Student: The target is a putative quinol monooxygenase from Phenylobacterium sp.: MGIGLVVRLKVHPGKGPEFEAAFARQAAGVRANEKGNKLYQLVRSREDKDVYVVMELYDGEADLAVHRDAPHMVENRGVIGPLVAERLGFEIFDAC
The starting design is a 64-residue minibinder: SDDDLTEAELEMYFDILGILYPYMGMDDLEEIASDDDEDNSREARRMRRAAREYIPYLRRKAAQ

Modelled complex:
Amino acid sequence: MGIGLVVRLKVHPGKGPEFEAAFARQAAGVRANEKGNKLYQLVRSREDKDVYVVMELYDGEADLAVHRDAPHMVENRGVIGPLVAERLGFEIFDAC
Amino acid sequence: SDDDLTEAELEMYFDILGILYPYMGMDDLEEIASDDDEDNSREARRMRRAAREYIPYLRRKAAQ
Repeated sequence: MGIGLVVRLKVHPGKGPEFEAAFARQAAGVRANEKGNKLYQLVRSREDKDVYVVMELYDGEADLAVHRDAPHMVENRGVIGPLVAERLGFEIFDAC
Repeated sequence: SDDDLTEAELEMYFDILGILYPYMGMDDLEEIASDDDEDNSREARRMRRAAREYIPYLRRKAAQ
């Protein structure tokens, strides 16, 4: 059963471009190395330019563990986290 | 309640916290783990239990 994840975040004012660049590096690693990831997309809110949503889709639960432990994710953790001012929420989905 | 969680469910939430962790700090994880909270939903309880396992896991990884 496939798994969807939506993560909603607010970054510090003015940090959007830096956050987008850091995310792009993570996304490149995901595309190159995670065969079980089918979507890893960042979008920015039209209503609040500091608000972002990350949309993710995985083939199964084992692929979540792969993503969690991936070197490209672990190495980037200290870069992207400080850019986030507020964690707005997340939701988990079953893929149809 | 807490006793309804399967090992597979806990493992999934553990992995999800690891996926979310790049977007948060240790203070956020500790808040989730200690939140005795207003939100008594099944989701909140699962996250709390998973966070209580994830924090020691991170500390063990950092010690290596």
How does it sit?

Tutor: Mainly along its first helix. Binder Met12, Asp15 and Ile19 meet the target helix spanning Glu61 to Arg68, while Ile16, Leu20, Tyr23 and Met24 lie against target strands. All structures and binding effects here come from computation, not measurement.

Student: What does Ile16His + Tyr23Glu + Ile32Leu do?

Tutor: It is expected to hurt, so the starting design remains the parent. The mutant cannot be placed reliably. Ile16 originally touches target Ile92, while Tyr23 rests against target Leu9 and Phe19 and hydrogen-bonds to Tyr40, so polar replacements may suit these largely hydrophobic spots poorly.

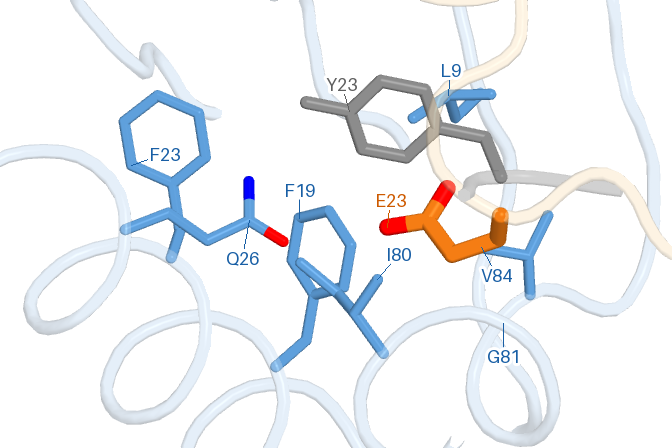
Tyr23Glu laid onto the parent's pose, with the old side chain gray, the new one orange, and target residues including Leu9 and Phe19 blue. Throughout, dashed lines are the polar contacts of just the one model drawn; the text follows the consensus of the predictions, so the two can differ.

Student: And Met12Phe + Asp15Ser?

Tutor: That ranks better and becomes the parent. Phe12 keeps methionine's contact with target Glu61 and adds Leu64 and Ile92, plausibly covering more hydrophobic surface. Ser15 hydrogen-bonds to target Arg68, whose salt bridge passes from binder Asp15 to Glu11. Either substitution could be responsible.

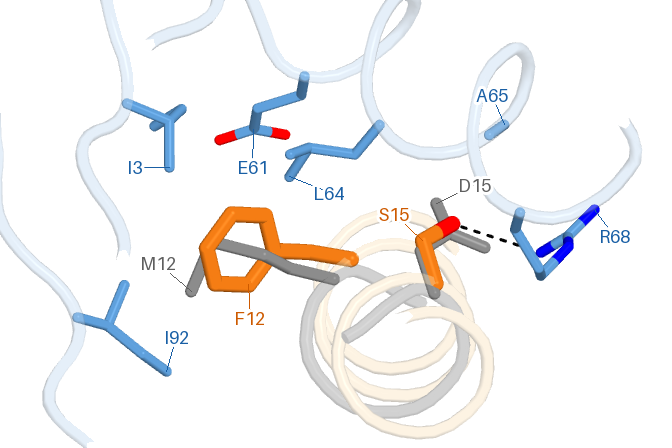
Met12Phe + Asp15Ser beside target Glu61, Leu64, Arg68 and Ile92.

Student: How about Tyr23Leu + Glu43Phe + Met47Glu?

Tutor: It is predicted to diminish binding, with no trustworthy pose. Leucine cannot make Tyr23's hydrogen bonds to target Gln26 and Tyr40, and Glu47 puts a charge where the third helix meets target Phe90. Both may matter.

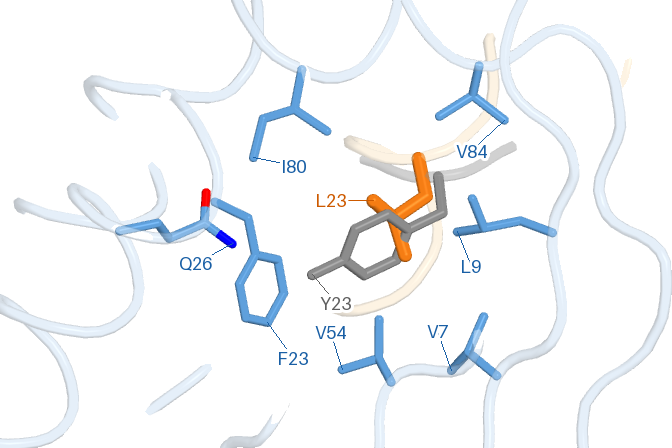
Tyr23Leu among target Leu9, Val54 and Ile80.

Student: Phe14Val + Ser15Glu + Ile19Leu?

Tutor: It ranks about the same, and the parent stays. Val14 only grazes target Arg68. Glu15 adds contact with target Ala65 but sits near the like-charged Glu61, while Leu19 exchanges target Arg68 for Tyr58. Gains and losses may cancel.

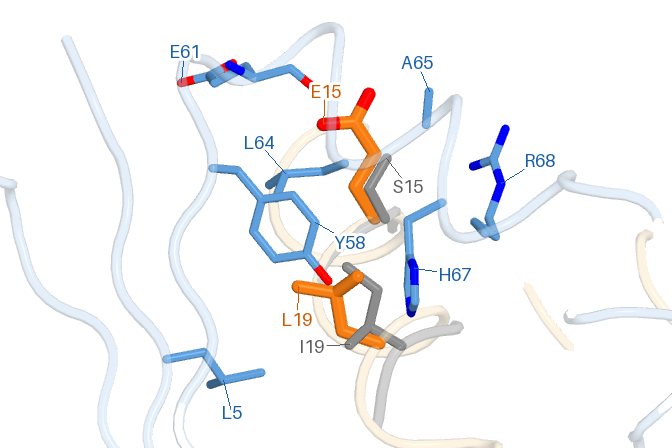
Ser15Glu + Ile19Leu near target Tyr58, Glu61 and Leu64.

Student: What happens with Ile16Asn + Ile19Met?

Tutor: Predicted binding falls sharply, and the placement is uncertain. In the parent, Ile16 covers target Ile92, and Ile19 nestles among target Leu5, Leu64, His67 and Arg68. Polar asparagine and flexible methionine may preserve that fit poorly.

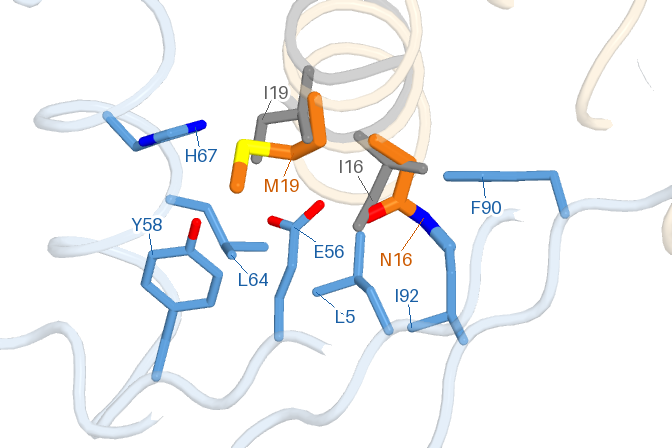
Ile16Asn + Ile19Met with target Leu5, His67 and Ile92.

Student: And Ile19Lys + Met24Leu?

Tutor: This mutant ranks worse. It replaces both Ile19 and the methionine lying against target Arg87, but without a dependable structure the cause is unclear.

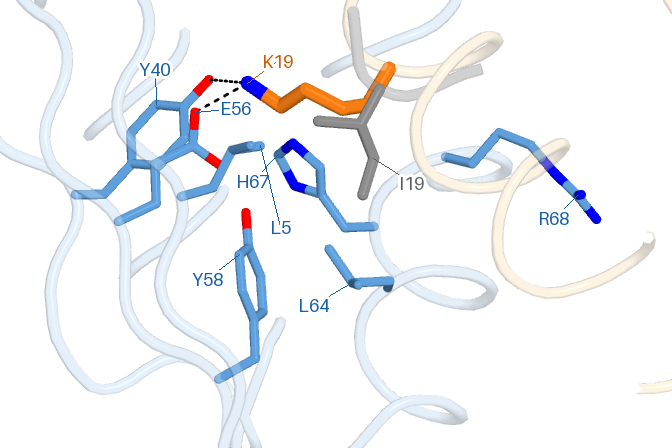
Ile19Lys near target Leu5, Glu56 and His67.

Student: What of Ile19Gln + Leu20Arg + Glu43Leu?

Tutor: It is expected to reduce affinity greatly, and no clear pose emerges. Leu20 normally sits against target Val7 and Phe90, a greasy patch probably unsuited to arginine, though the other substitutions may contribute.

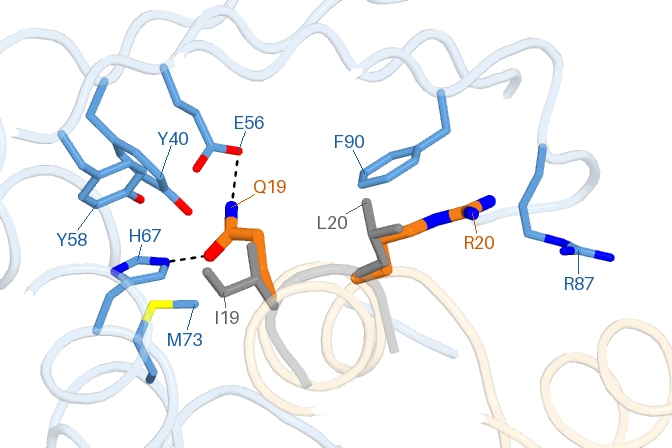
Ile19Gln + Leu20Arg beside target His67, Arg87 and Phe90.

Student: Phe12Leu + Tyr13Leu + Gly18Lys?

Tutor: It ranks far worse, with unreliable geometry. Position 12 loses the ring that reaches target Leu64 and Ile92, and Lys18 could bring positive charge near target Arg68 and Arg77. Both explanations are tentative.

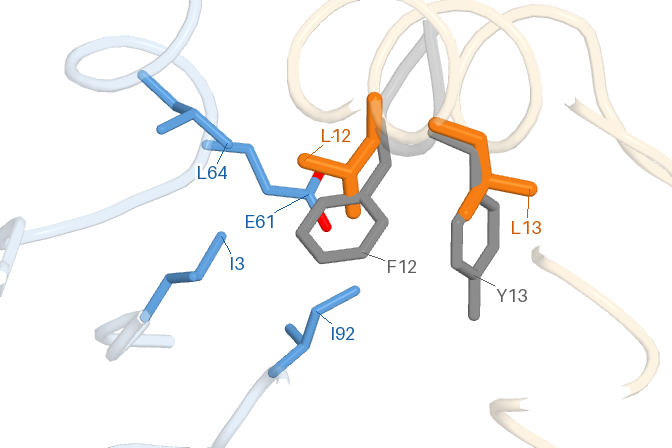
Phe12Leu + Tyr13Leu near target Glu61, Leu64 and Ile92.

Student: What does Pro22Ile do alone?

Tutor: It is predicted to boost binding and is carried forward. Proline only skims the target, whereas isoleucine reaches target Met73, and binder Tyr21 gains a backbone hydrogen bond with target Arg77. Hydrophobic contact and a more regular first helix may outweigh Tyr23's lost bond to target Gln26.

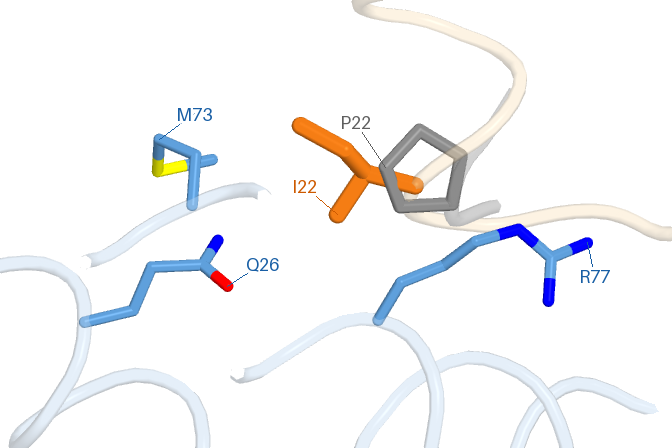
Pro22Ile beside target Gln26, Met73 and Arg77.

Student: And Ser15Gln + Tyr54Asp?

Tutor: That is expected to hurt badly, and its position on the target is unresolved. Glutamine may not reproduce serine's compact fit against target Leu64 and Arg68. Tyr54 hardly contacts the target, but aspartate could unsettle the binder's third helix.

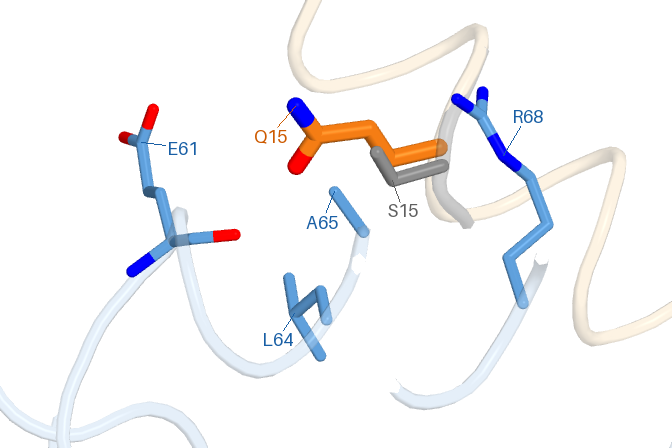
Ser15Gln near target Leu64, Ala65 and Arg68.

Student: How does Ile19Phe + Tyr23Phe fare?

Tutor: It ranks worse. Phe19 leaves target Leu64, His67 and Arg68 for Val7 and Glu56. Phe23 still finds hydrophobic neighbours but lacks the hydroxyl that bonds to target Tyr40. Binder Leu20 also loses target Val7, suggesting a shifted fit.

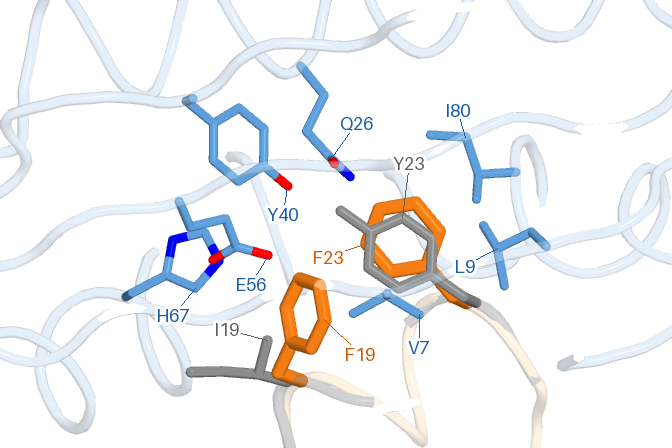
Ile19Phe + Tyr23Phe among target Val7, Leu9, Tyr40 and Glu56.

Student: And Ile19Leu by itself?

Tutor: It is expected to reduce affinity. Leucine keeps target His67 and Arg68 but loses Leu64. Other contacts rearrange both ways, with binder Leu20 losing target Val7 and Ile16 gaining target Phe90. Shape seems to matter here even at equal size.

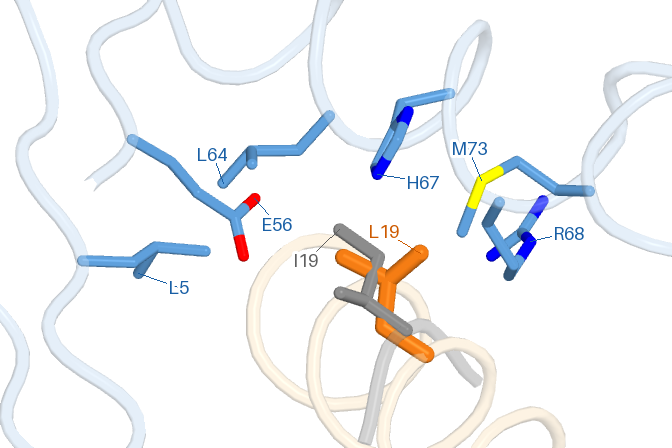
Ile19Leu beside target Leu64, His67 and Arg68.

Student: What about Gly18Phe + Met24Tyr?

Tutor: The pair is expected to enhance affinity, giving a new parent. Phe18 lies against target Arg68 and Met73, where glycine offers almost nothing. Tyr24 retains target Arg87, adds Val7, and hydrogen-bonds to the backbone of target Arg8 and Gly89. Both rings plausibly fill unused space. Meanwhile, binder Ile19 loses target Leu64 and Arg68.

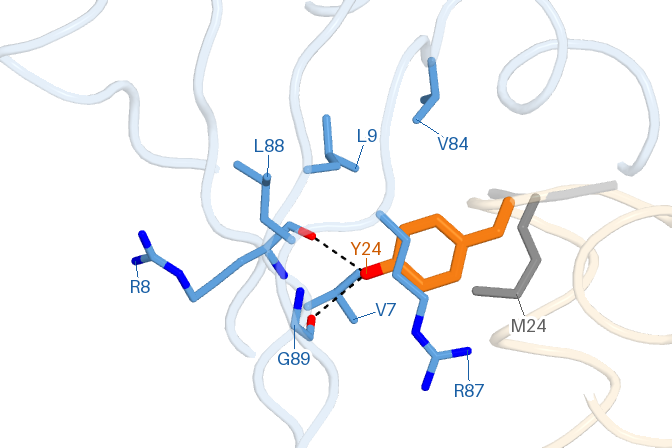
Met24Tyr with target Val7, Arg8, Arg87 and Gly89.

Student: Phe12Arg + Tyr24Met?

Tutor: It ranks far worse. Arg12 forms a salt bridge with target Glu61 but gives up Leu64 and Ile92. Met24 touches target Val84 and Arg87 without tyrosine's hydrogen bonds. The new charge pair apparently cannot repay those losses.

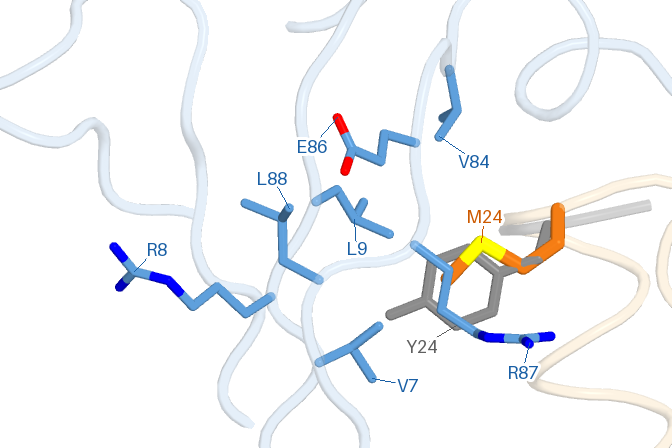
Tyr24Met near target Val7, Val84 and Arg87.

Student: And Leu10Arg + Ile19Lys + Asp28Ser?

Tutor: This is expected to help and becomes the parent. Where Ile19 touches only target His67, Lys19 runs along target Leu5, His67 and Phe90, hydrogen-bonds to Tyr40 and His67, and forms a salt bridge with Glu56. Position 10 has no lasting contact either way, and Ser28 gives up a salt bridge to target Arg87, so lysine is the likeliest contributor, though it is not isolated.

Student: Why does the earlier Ile19Lys mutant rank worse, then?

Tutor: That one also carries Met24Leu and lacks Phe18, Ile22 and Tyr24. Lysine may need those neighbours to seat it, or the accompanying substitutions may explain the difference.

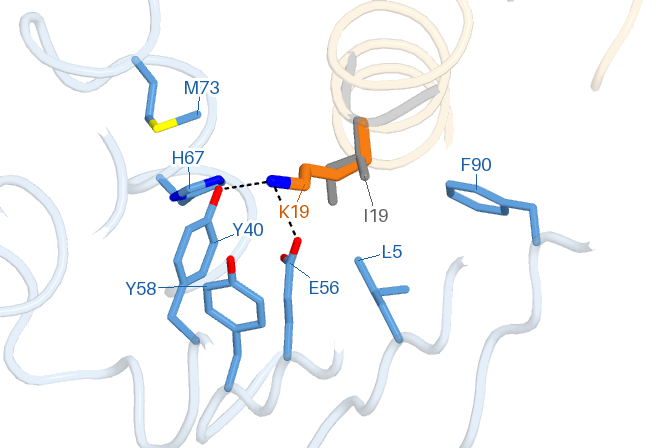
Ile19Lys among target Tyr40, Glu56, His67 and Phe90.

Student: What does Leu58Tyr + Ala62Ile do?

Tutor: It is predicted to diminish binding. Both third-helix positions go from grazing target Arg77 to resting on it, with Tyr58 adding a hydrogen bond, while binder Phe18 loses that arginine. They may compete for it, but the contacts do not clearly explain the result.

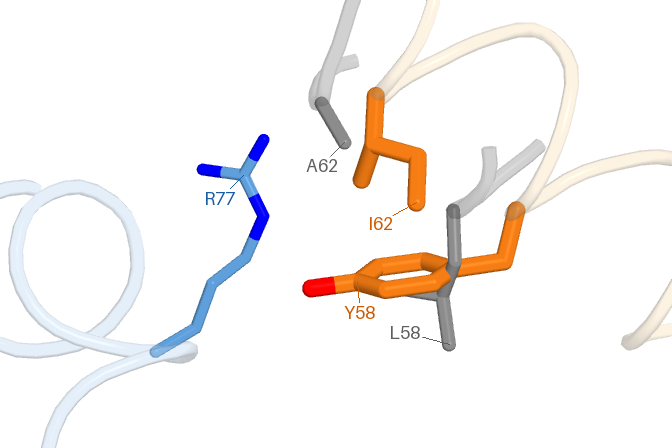
Leu58Tyr + Ala62Ile beside target Arg77.

Student: Which design ranks best overall?

Tutor: The one carrying Leu10Arg + Met12Phe + Asp15Ser + Gly18Phe + Ile19Lys + Pro22Ile + Met24Tyr + Asp28Ser. It ranks far better than the start, with a confidently predicted interface: SDDDLTEAEREFYFSILFKLYIYYGMDSLEEIASDDDEDNSREARRMRRAAREYIPYLRRKAAQ

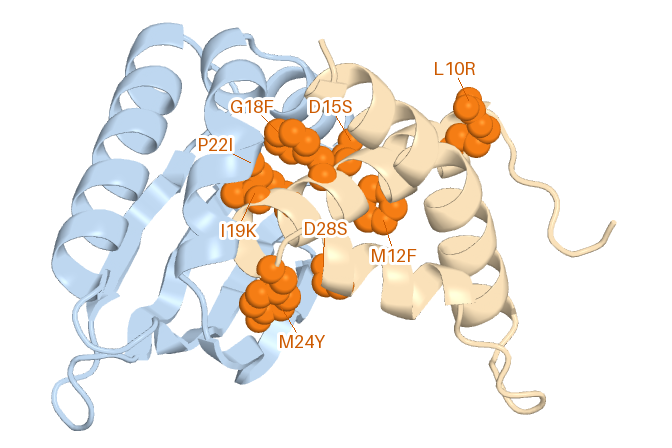
The whole final complex, with the target pale blue, the binder pale orange, and side chains that differ from the start as orange spheres.

Student: So what does this target want from a binder?

Tutor: The predictions favor one helix carrying most of the interface. They favor phenylalanine at 12 near target Glu61, a small serine at 15 bonding to target Arg68, and hydrophobic Ile16 and Leu20 over the target's Phe90 and Ile92 patch. Phe18 and Ile22 cover target Met73 and Arg77.

They also favor side chains that combine packing with a polar tip: Tyr23 bonding to target Tyr40 and Glu56, Tyr24 bonding to the target's strand backbone, and, in this setting, Lys19 pairing with target Glu56.

They disfavor mutants that remove either tyrosine, put polar residues at 16 or 20, replace the ring at 12, or add third-helix bulk around target Arg77. Most of those substitutions come in groups, so their individual effects remain inferences.